A methionine at the end of a glutamate-rich helix marks this site on a SiaC family regulatory phosphoprotein domain-containing protein from Bacteroidota. On one side of it runs a strip of acidic side chains, and on the other lies a second helix bearing a tyrosine and a lysine.

The target sequence: MKSYSVNGTLVSPAVDFNIETRVLEISGYSRPENVRDFYFPLIQWLDDLNVFLVNNRSLNVSIEPFTFKFKFIYFNSSSAKFIYDIIIMLNNFQKDGFPMKIYWYYDADDDELREAGEELSDMANVPFFYVESKRE

The starting binder, an antibody Fv made of VH and VL: VH: EVQLVQSGAEVKKPGSSVKVSCKASGGFFVLLIISWVRQAPGQGLEWMGGISLLLETTNYAQKFQGRVTITADESTSTAYMELSSLRSEDTAVYYCARVRTSGGNIRILSWGQGTLVTVSS VL: NFMLTQPHSVSESPGKTVTISCTRSSGSIDSNDVYWYQQRPGSAPTTVIYRNDKRASGVPDRFSGSIDSSSNSASLTISGLKTEDEADYYCQSTDSSTNSLVFGGGTKLTVL

A model of the two together, with the target as the first chain:
């Protein structure tokens, strides 16, 4: 199973899904022209990760959870639907016995982004860790 | 903070319909869940139904099924409640409310200011 | 499919304590969280208690909520009553089987 990365643009997020570190990250702006073409490979990769973990369920010496970090600056409504789908998939990892910690990053002066994370977390019934940050 | 501003008071005749608007400001409108609650004069609060844009679902109280339609327009960040076949007992203040669901529980986070609908001949 | 029953009215003198009950008709009061709203005349309701016993922001600590499993009820308790507490109070819970809001009938609090 290979790590997955995509460079960010002014309209699409950066993606860094690192299987070796168990850190999965998406960051930046999300308003891609074709939102499905952007998000489908991410969703497929996460599904493949779940299948890989199930097929290798025998003695796993690593006890560290996977960490998923949402570091959005902005996302539009079409992106929000796929972000919700990703959150549901991450919850399924936990139900399958694979620990997953979900971090929602927000700038200190961005109350709307913080509240978006809370709404998504509550709607999916999936707890987040909230991280206040200063963007450099 | 999400703020909800509703359309103004209306006077309607029996048998007609009314459509009340609820404009949201602040937050991500697609993530909001909007419920509608009414209150007849001197009476208690009565849930009518709600909408989730993200989940693309509507849910109506059994009492209003067939008479109520709840919609939303993302481009204007506005939810609507339409009640048809009005009767004098539909005279009430109609509230929109932002709700949040968690673990099978529904919490009201904020209320619109209310819209008085008077049904009289 | 359950109802929440509240007393129609309660009254008490300034400085005293009042308790408003909210009794669930079927199923357990513990199955779903209970919320409490205050409504003053001519105004929209506002939250005073959420998730059974937690005060909303800006609500004085003389407001408290509780659950009594043995009587299948929730209670709103207001100590040190003030004249500004005169309002209607509603409990609310969730019917998870229909994903619907359930309100109590409301209680008019009079501070004499």

All structures and outcomes here are computed predictions, with no experimental measurement behind them. Numbering is sequential along each chain and follows no antibody scheme. Binder residues carry a chain label, and unlabelled residues belong to the target.

The starting contacts come from VH. CDR-H1 lies across Phe75, Ser77 and the helix ending near Met123, CDR-H2 covers Ala80, Lys81 and Tyr84, and CDR-H3 offers two arginines to the acidic strip. Each step mutates the incumbent, the best design so far.

## Step 1: VH position 30

Aspartate in place of VH Val30 is predicted to be strongly destabilizing for binding. Valine rests against Ser77, whereas the variant cannot be placed reliably on the target. A likely reason is the cost of stripping water from a carboxylate at a packed position.

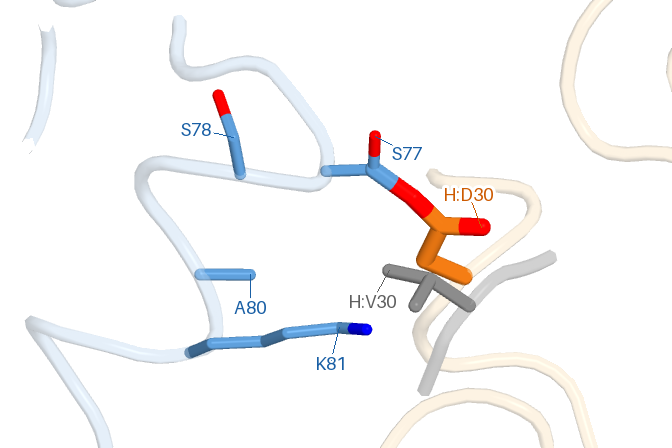
Aspartate (orange) in place of VH Val30 (gray), with target residues Ser77, Ser78, Ala80 and Lys81 in blue. These views use one predicted model apiece and draw its polar contacts as dashes; the discussion ignores those that don't recur across predictions.

## Step 2: VH position 54

With tyrosine in place of VH Leu54, the binder is expected to associate far less readily than the incumbent. Leucine nestles among Ala80, Lys81, Tyr84 and Met123, bridging both helices. No dependable complex emerges with tyrosine, whose ring may be too large for that space.

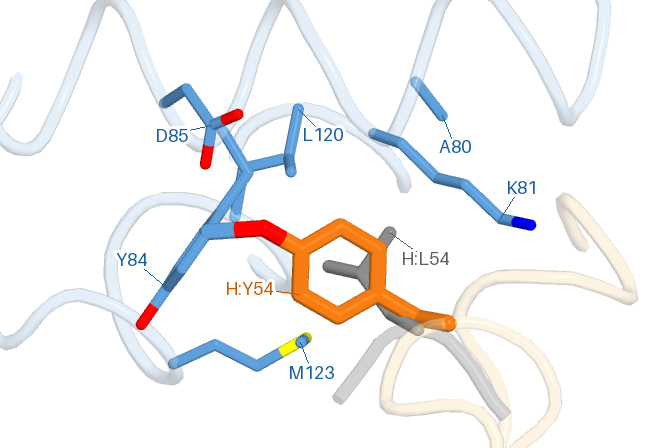
Tyrosine in place of VH Leu54, with Ala80, Lys81, Tyr84 and Met123.

## Step 3: VH position 100

The variant with isoleucine in place of VH Arg100 shows much poorer predicted binding. Arginine forms salt bridges with Glu118, Glu119 and Asp122. The variant's position is uncertain, but a short hydrocarbon side chain would presumably leave these carboxylates short of a partner.

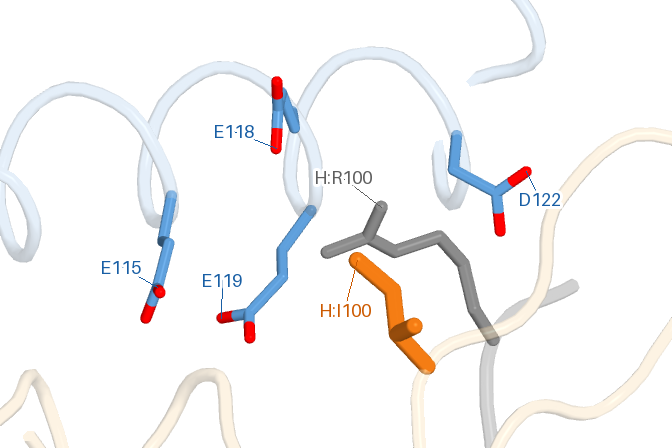
Isoleucine in place of VH Arg100, with Glu115, Glu118, Glu119 and Asp122.

## Step 4: VH position 28

Methionine in place of VH Phe28 is computed to stabilize binding and is carried forward. Phenylalanine touches Phe75, Glu112 and Ala116; methionine keeps Phe75 and exchanges the other two for Asn76. Its flexible chain may follow this target loop better than a rigid ring does.

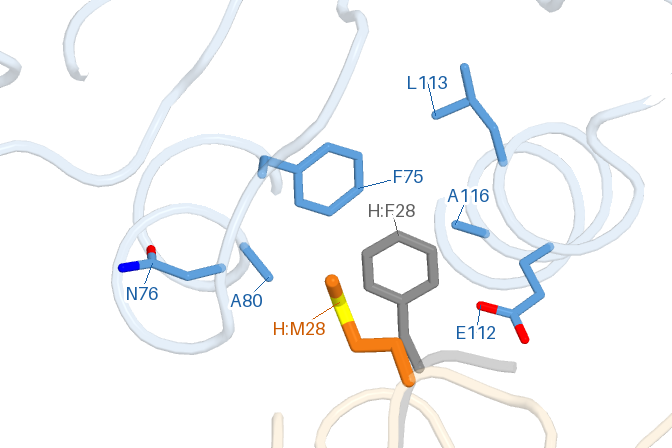
Methionine in place of VH Phe28, with Phe75, Asn76, Glu112 and Ala116.

## Step 5: VH position 102

With proline in place of VH Ser102, the binder is predicted to associate more readily, and it becomes the incumbent. Serine's hydrogen bond to Asp122 goes, but the packing there remains. Nearby, VH Thr101 gains a hydrogen bond to the Asp122 backbone, and VH Arg100 settles against Glu119. Proline restricts backbone rotation, so it may hold CDR-H3 in a shape that helps its neighbors.

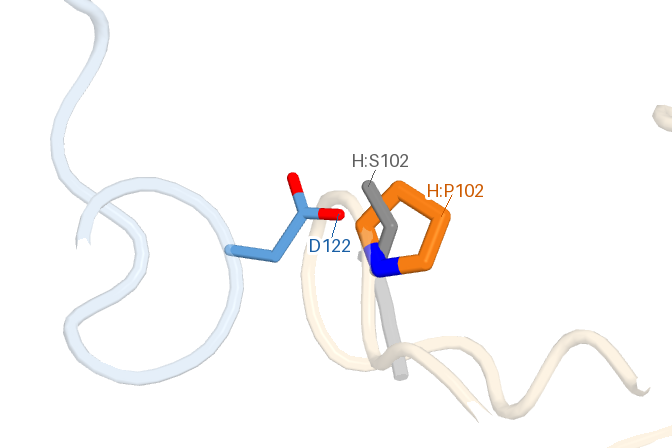
Proline in place of VH Ser102, with Asp122.

## Step 6: VH position 30

The variant with isoleucine in place of VH Val30 shows essentially unchanged modelled binding, so valine stays. Both branched, nonpolar side chains lean on Ser77, and the extra carbon finds no new partner.

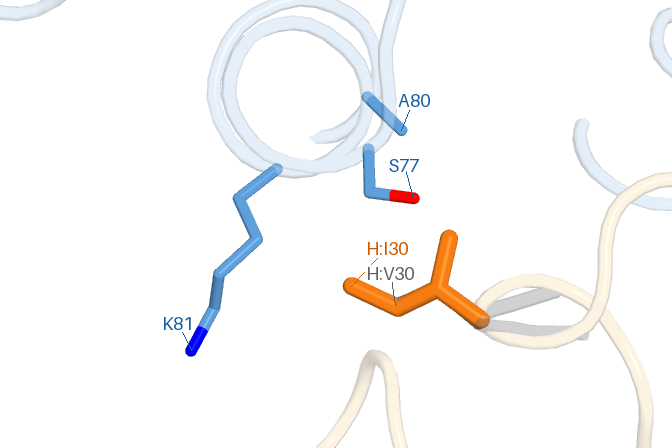
Isoleucine in place of VH Val30, with Ser77, Ala80 and Lys81.

## Step 7: VH positions 98, 100 and 101

This step puts phenylalanine in place of VH Arg98, isoleucine in place of VH Arg100 and asparagine in place of VH Thr101. The predicted verdict is strongly destabilizing for binding. In the incumbent, the arginines between them pair with Glu118 and Glu119, while threonine bonds to the Asp122 backbone. The variant has no trustworthy bound arrangement. Losing two positive charges is a plausible cause, though the three effects cannot be separated.

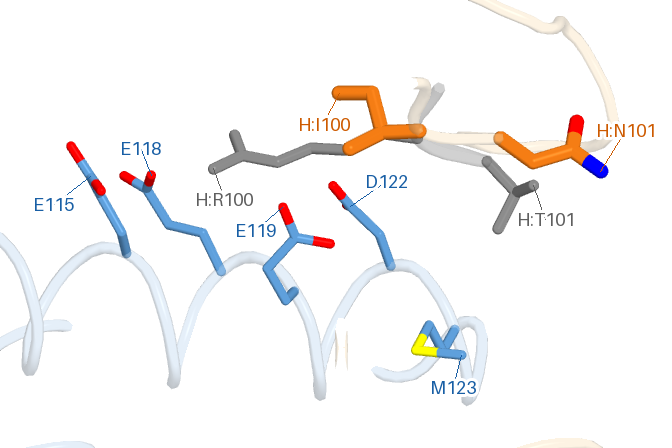
Isoleucine in place of VH Arg100 and asparagine in place of VH Thr101, with Glu118, Glu119, Asp122 and Met123.

## Step 8: VH position 30

With tryptophan in place of VH Val30, the binder is expected to associate less readily than the incumbent. The indole keeps Ser77 and also reaches Phe75, Asn76 and Ala80, while VH Met28 leaves Phe75 and meets Glu112 and Ala116. The large ring may crowd its neighbor, a reminder that touching more of the target need not help.

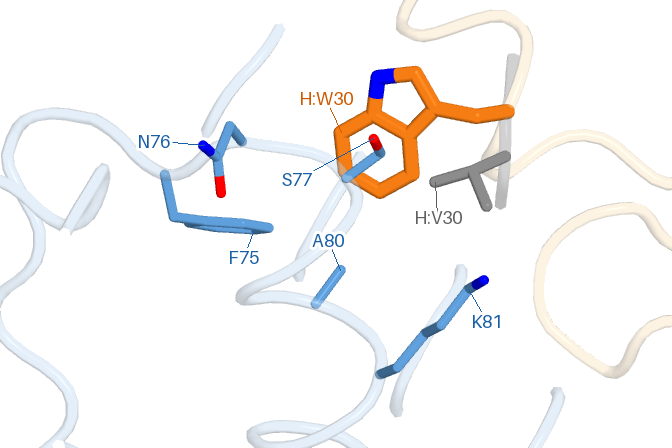
Tryptophan in place of VH Val30, with Phe75, Asn76, Ser77 and Ala80.

## Step 9: VH position 54

The variant with isoleucine in place of VH Leu54 shows poorer computed binding. It retains Lys81, Tyr84 and Met123 but loses Ala80, and new salt bridges from VH Arg98 and VH Arg100 to Glu115 do not compensate. Together with the tyrosine result, this suggests a space fitted to leucine's particular shape.

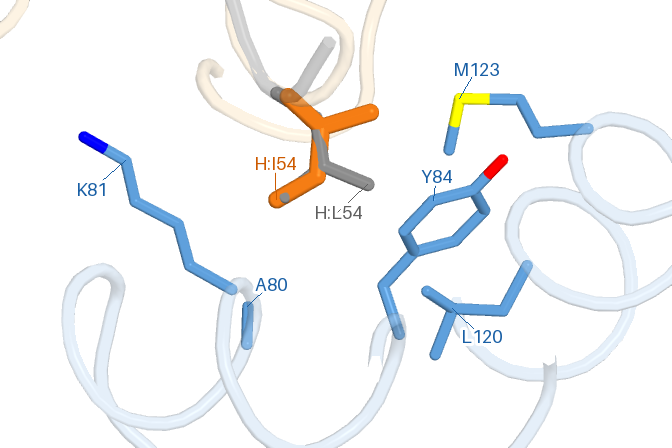
Isoleucine in place of VH Leu54, with Ala80, Lys81, Tyr84 and Met123.

## Step 10: VH position 55

Phenylalanine in place of VH Leu55 is predicted to destabilize binding. The incumbent's leucine touches Tyr84 and Met123, but the ring keeps only Tyr84. VH Arg100 and VH Pro102 also stop packing against Asp122, and VH Thr101 loses its hydrogen bond there. Extra bulk in CDR-H2 may therefore disturb how CDR-H3 sits.

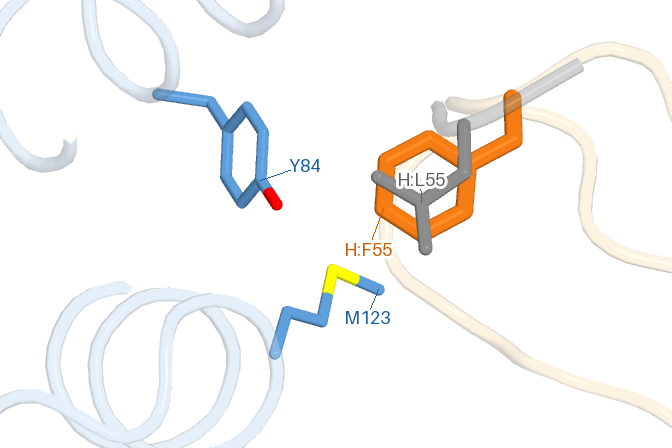
Phenylalanine in place of VH Leu55, with Tyr84 and Met123.

## Step 11: VH positions 30, 32 and 103

With isoleucine in place of VH Val30, histidine in place of VH Leu32 and lysine in place of VH Gly103, the binder is predicted to associate more readily. All three enter the incumbent.

Isoleucine keeps the Ser77 contact, and lysine, like glycine, only grazes Asn125. Histidine hydrogen-bonds to Glu119, which leucine scarcely reaches. Meanwhile, VH Leu31 gains Met123, VH Arg98 pairs with Glu115, and VH Arg100 trades its Glu119 contacts for a salt bridge to Asp122. A polar partner for Glu119 is an attractive explanation, but no variant isolates it.

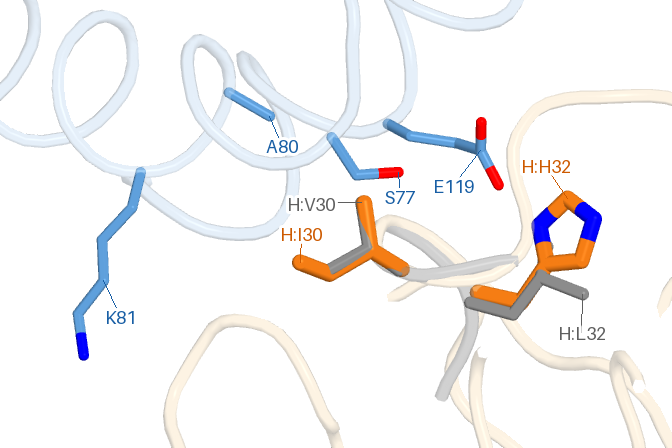
Isoleucine in place of VH Val30 and histidine in place of VH Leu32, with Ser77, Ala80, Lys81 and Glu119.

## Step 12: VH positions 30, 31 and 32

The variant with asparagine in place of VH Ile30, histidine in place of VH Leu31 and asparagine in place of VH His32 shows much poorer predicted binding. In the incumbent, isoleucine meets Ser77, histidine bonds to Glu119, and leucine lies among Ala116, Glu119, Leu120 and Met123. The new contacts cannot be read with confidence. Polar groups probably suit this largely nonpolar patch badly, although no single mutation can be blamed.

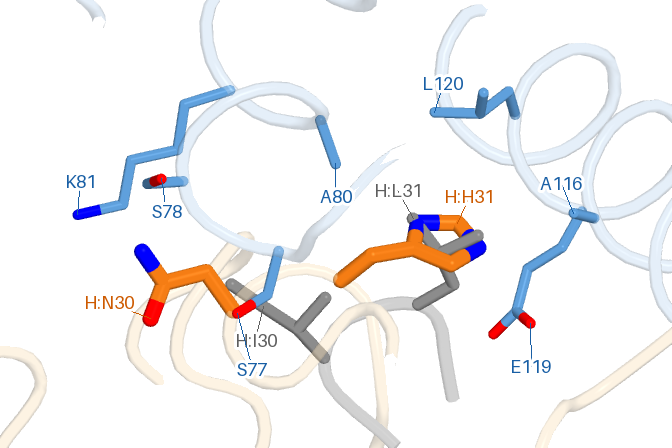
Histidine in place of VH Leu31 and asparagine in place of VH Ile30, with Ser77, Ala116, Glu119 and Leu120.

## Step 13: VH position 103

Arginine in place of VH Lys103 is computed to be about neutral for binding, and lysine stays. Each merely brushes Asn125, so the form of the positive charge seems to matter little here.

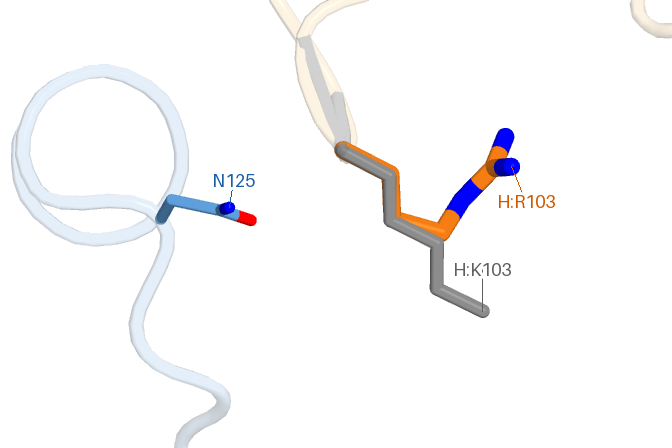
Arginine in place of VH Lys103, with Asn125.

## Step 14: VH position 102

With leucine in place of VH Pro102, the binder is expected to associate far less readily than the incumbent. Leucine still touches Asp122, but VH Leu31 loses Met123 and VH Arg100 stops packing against Glu118. These shifts hardly explain so large a drop; the loss of proline's backbone restraint may contribute.

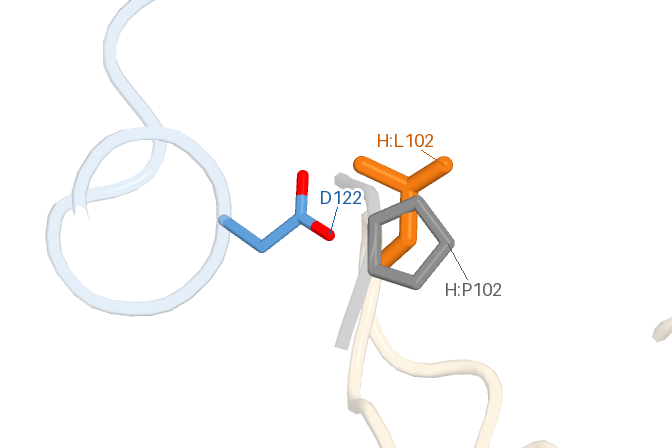
Leucine in place of VH Pro102, with Asp122.

## Step 15: VH position 100

The variant with asparagine in place of VH Arg100 shows poorer modelled binding. Packing and salt bridges with Glu118 and Asp122 give way to a hydrogen bond to Asp122, and VH Pro102 loses its contact there. As with isoleucine, the missing charge and reach probably account for the decline.

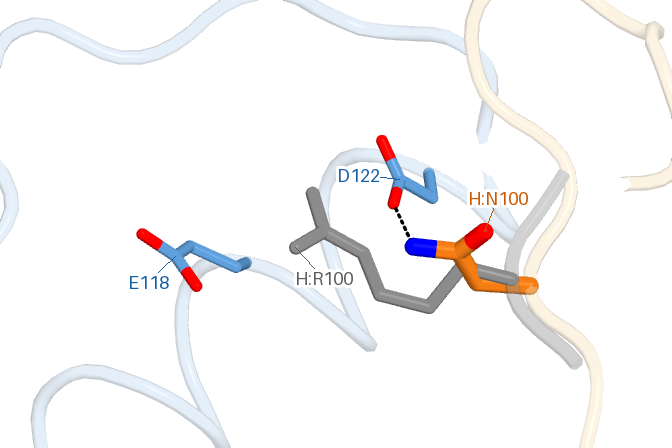
Asparagine in place of VH Arg100, with Glu118 and Asp122.

## Step 16: VH position 56

Aspartate in place of VH Glu56 is predicted to be roughly neutral for binding, and glutamate stays. The shorter side chain gives up the salt bridge to Lys81 and finds no lasting replacement. That ion pair apparently contributes little, perhaps because water competes for both charges.

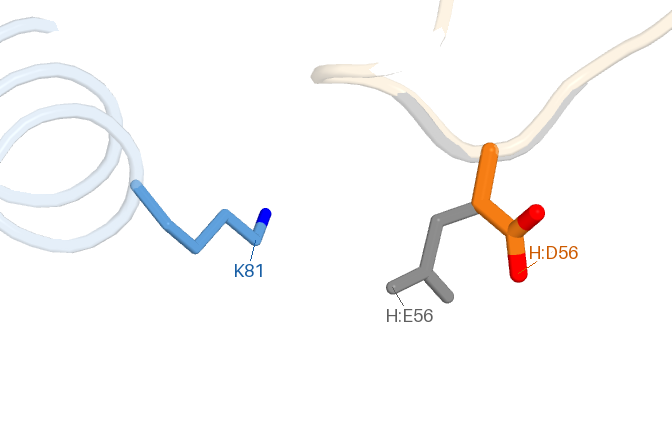
Aspartate in place of VH Glu56, with Lys81.

## What the target asks of a binder

The best design is that of step 11, with far better predicted binding than the start and a confidently modelled interface. It carries VH Met28, VH Ile30, VH His32, VH Pro102 and VH Lys103, with VL unchanged.

Its sequence: VH: EVQLVQSGAEVKKPGSSVKVSCKASGGMFILHIISWVRQAPGQGLEWMGGISLLLETTNYAQKFQGRVTITADESTSTAYMELSSLRSEDTAVYYCARVRTPKGNIRILSWGQGTLVTVSS VL: NFMLTQPHSVSESPGKTVTISCTRSSGSIDSNDVYWYQQRPGSAPTTVIYRNDKRASGVPDRFSGSIDSSSNSASLTISGLKTEDEADYYCQSTDSSTNSLVFGGGTKLTVL

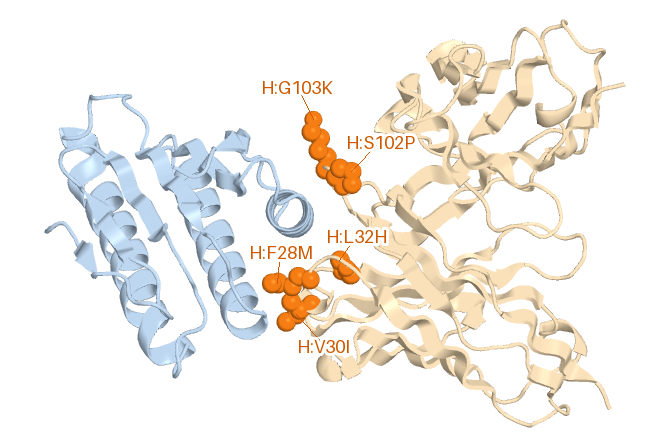
The whole final complex, with the target pale blue, the binder pale orange and the side chains that differ from the start as orange spheres.

The predictions favor closely fitted nonpolar side chains around Met123 and Tyr84: VH Leu54 and VH Leu55, alongside VH Leu31 and VH Ile33, whose individual contributions are untested. Near Phe75 and Ser77, they prefer methionine at VH position 28 and valine or isoleucine at VH position 30.

Along the acidic strip, they favor long cations and hydrogen-bond donors. The evidence is clearest for VH Arg100, since VH Arg98 and VH His32 change only in combinations. Proline is preferred at VH position 102, probably for loop shape, while VH positions 56 and 103 tolerate swaps that keep their charge.

The predictions argue against aromatic bulk at VH positions 30, 54 and 55, an acid facing Ser77, altered branching at VH Leu54, and removal of the positive charge facing Glu118 and Asp122.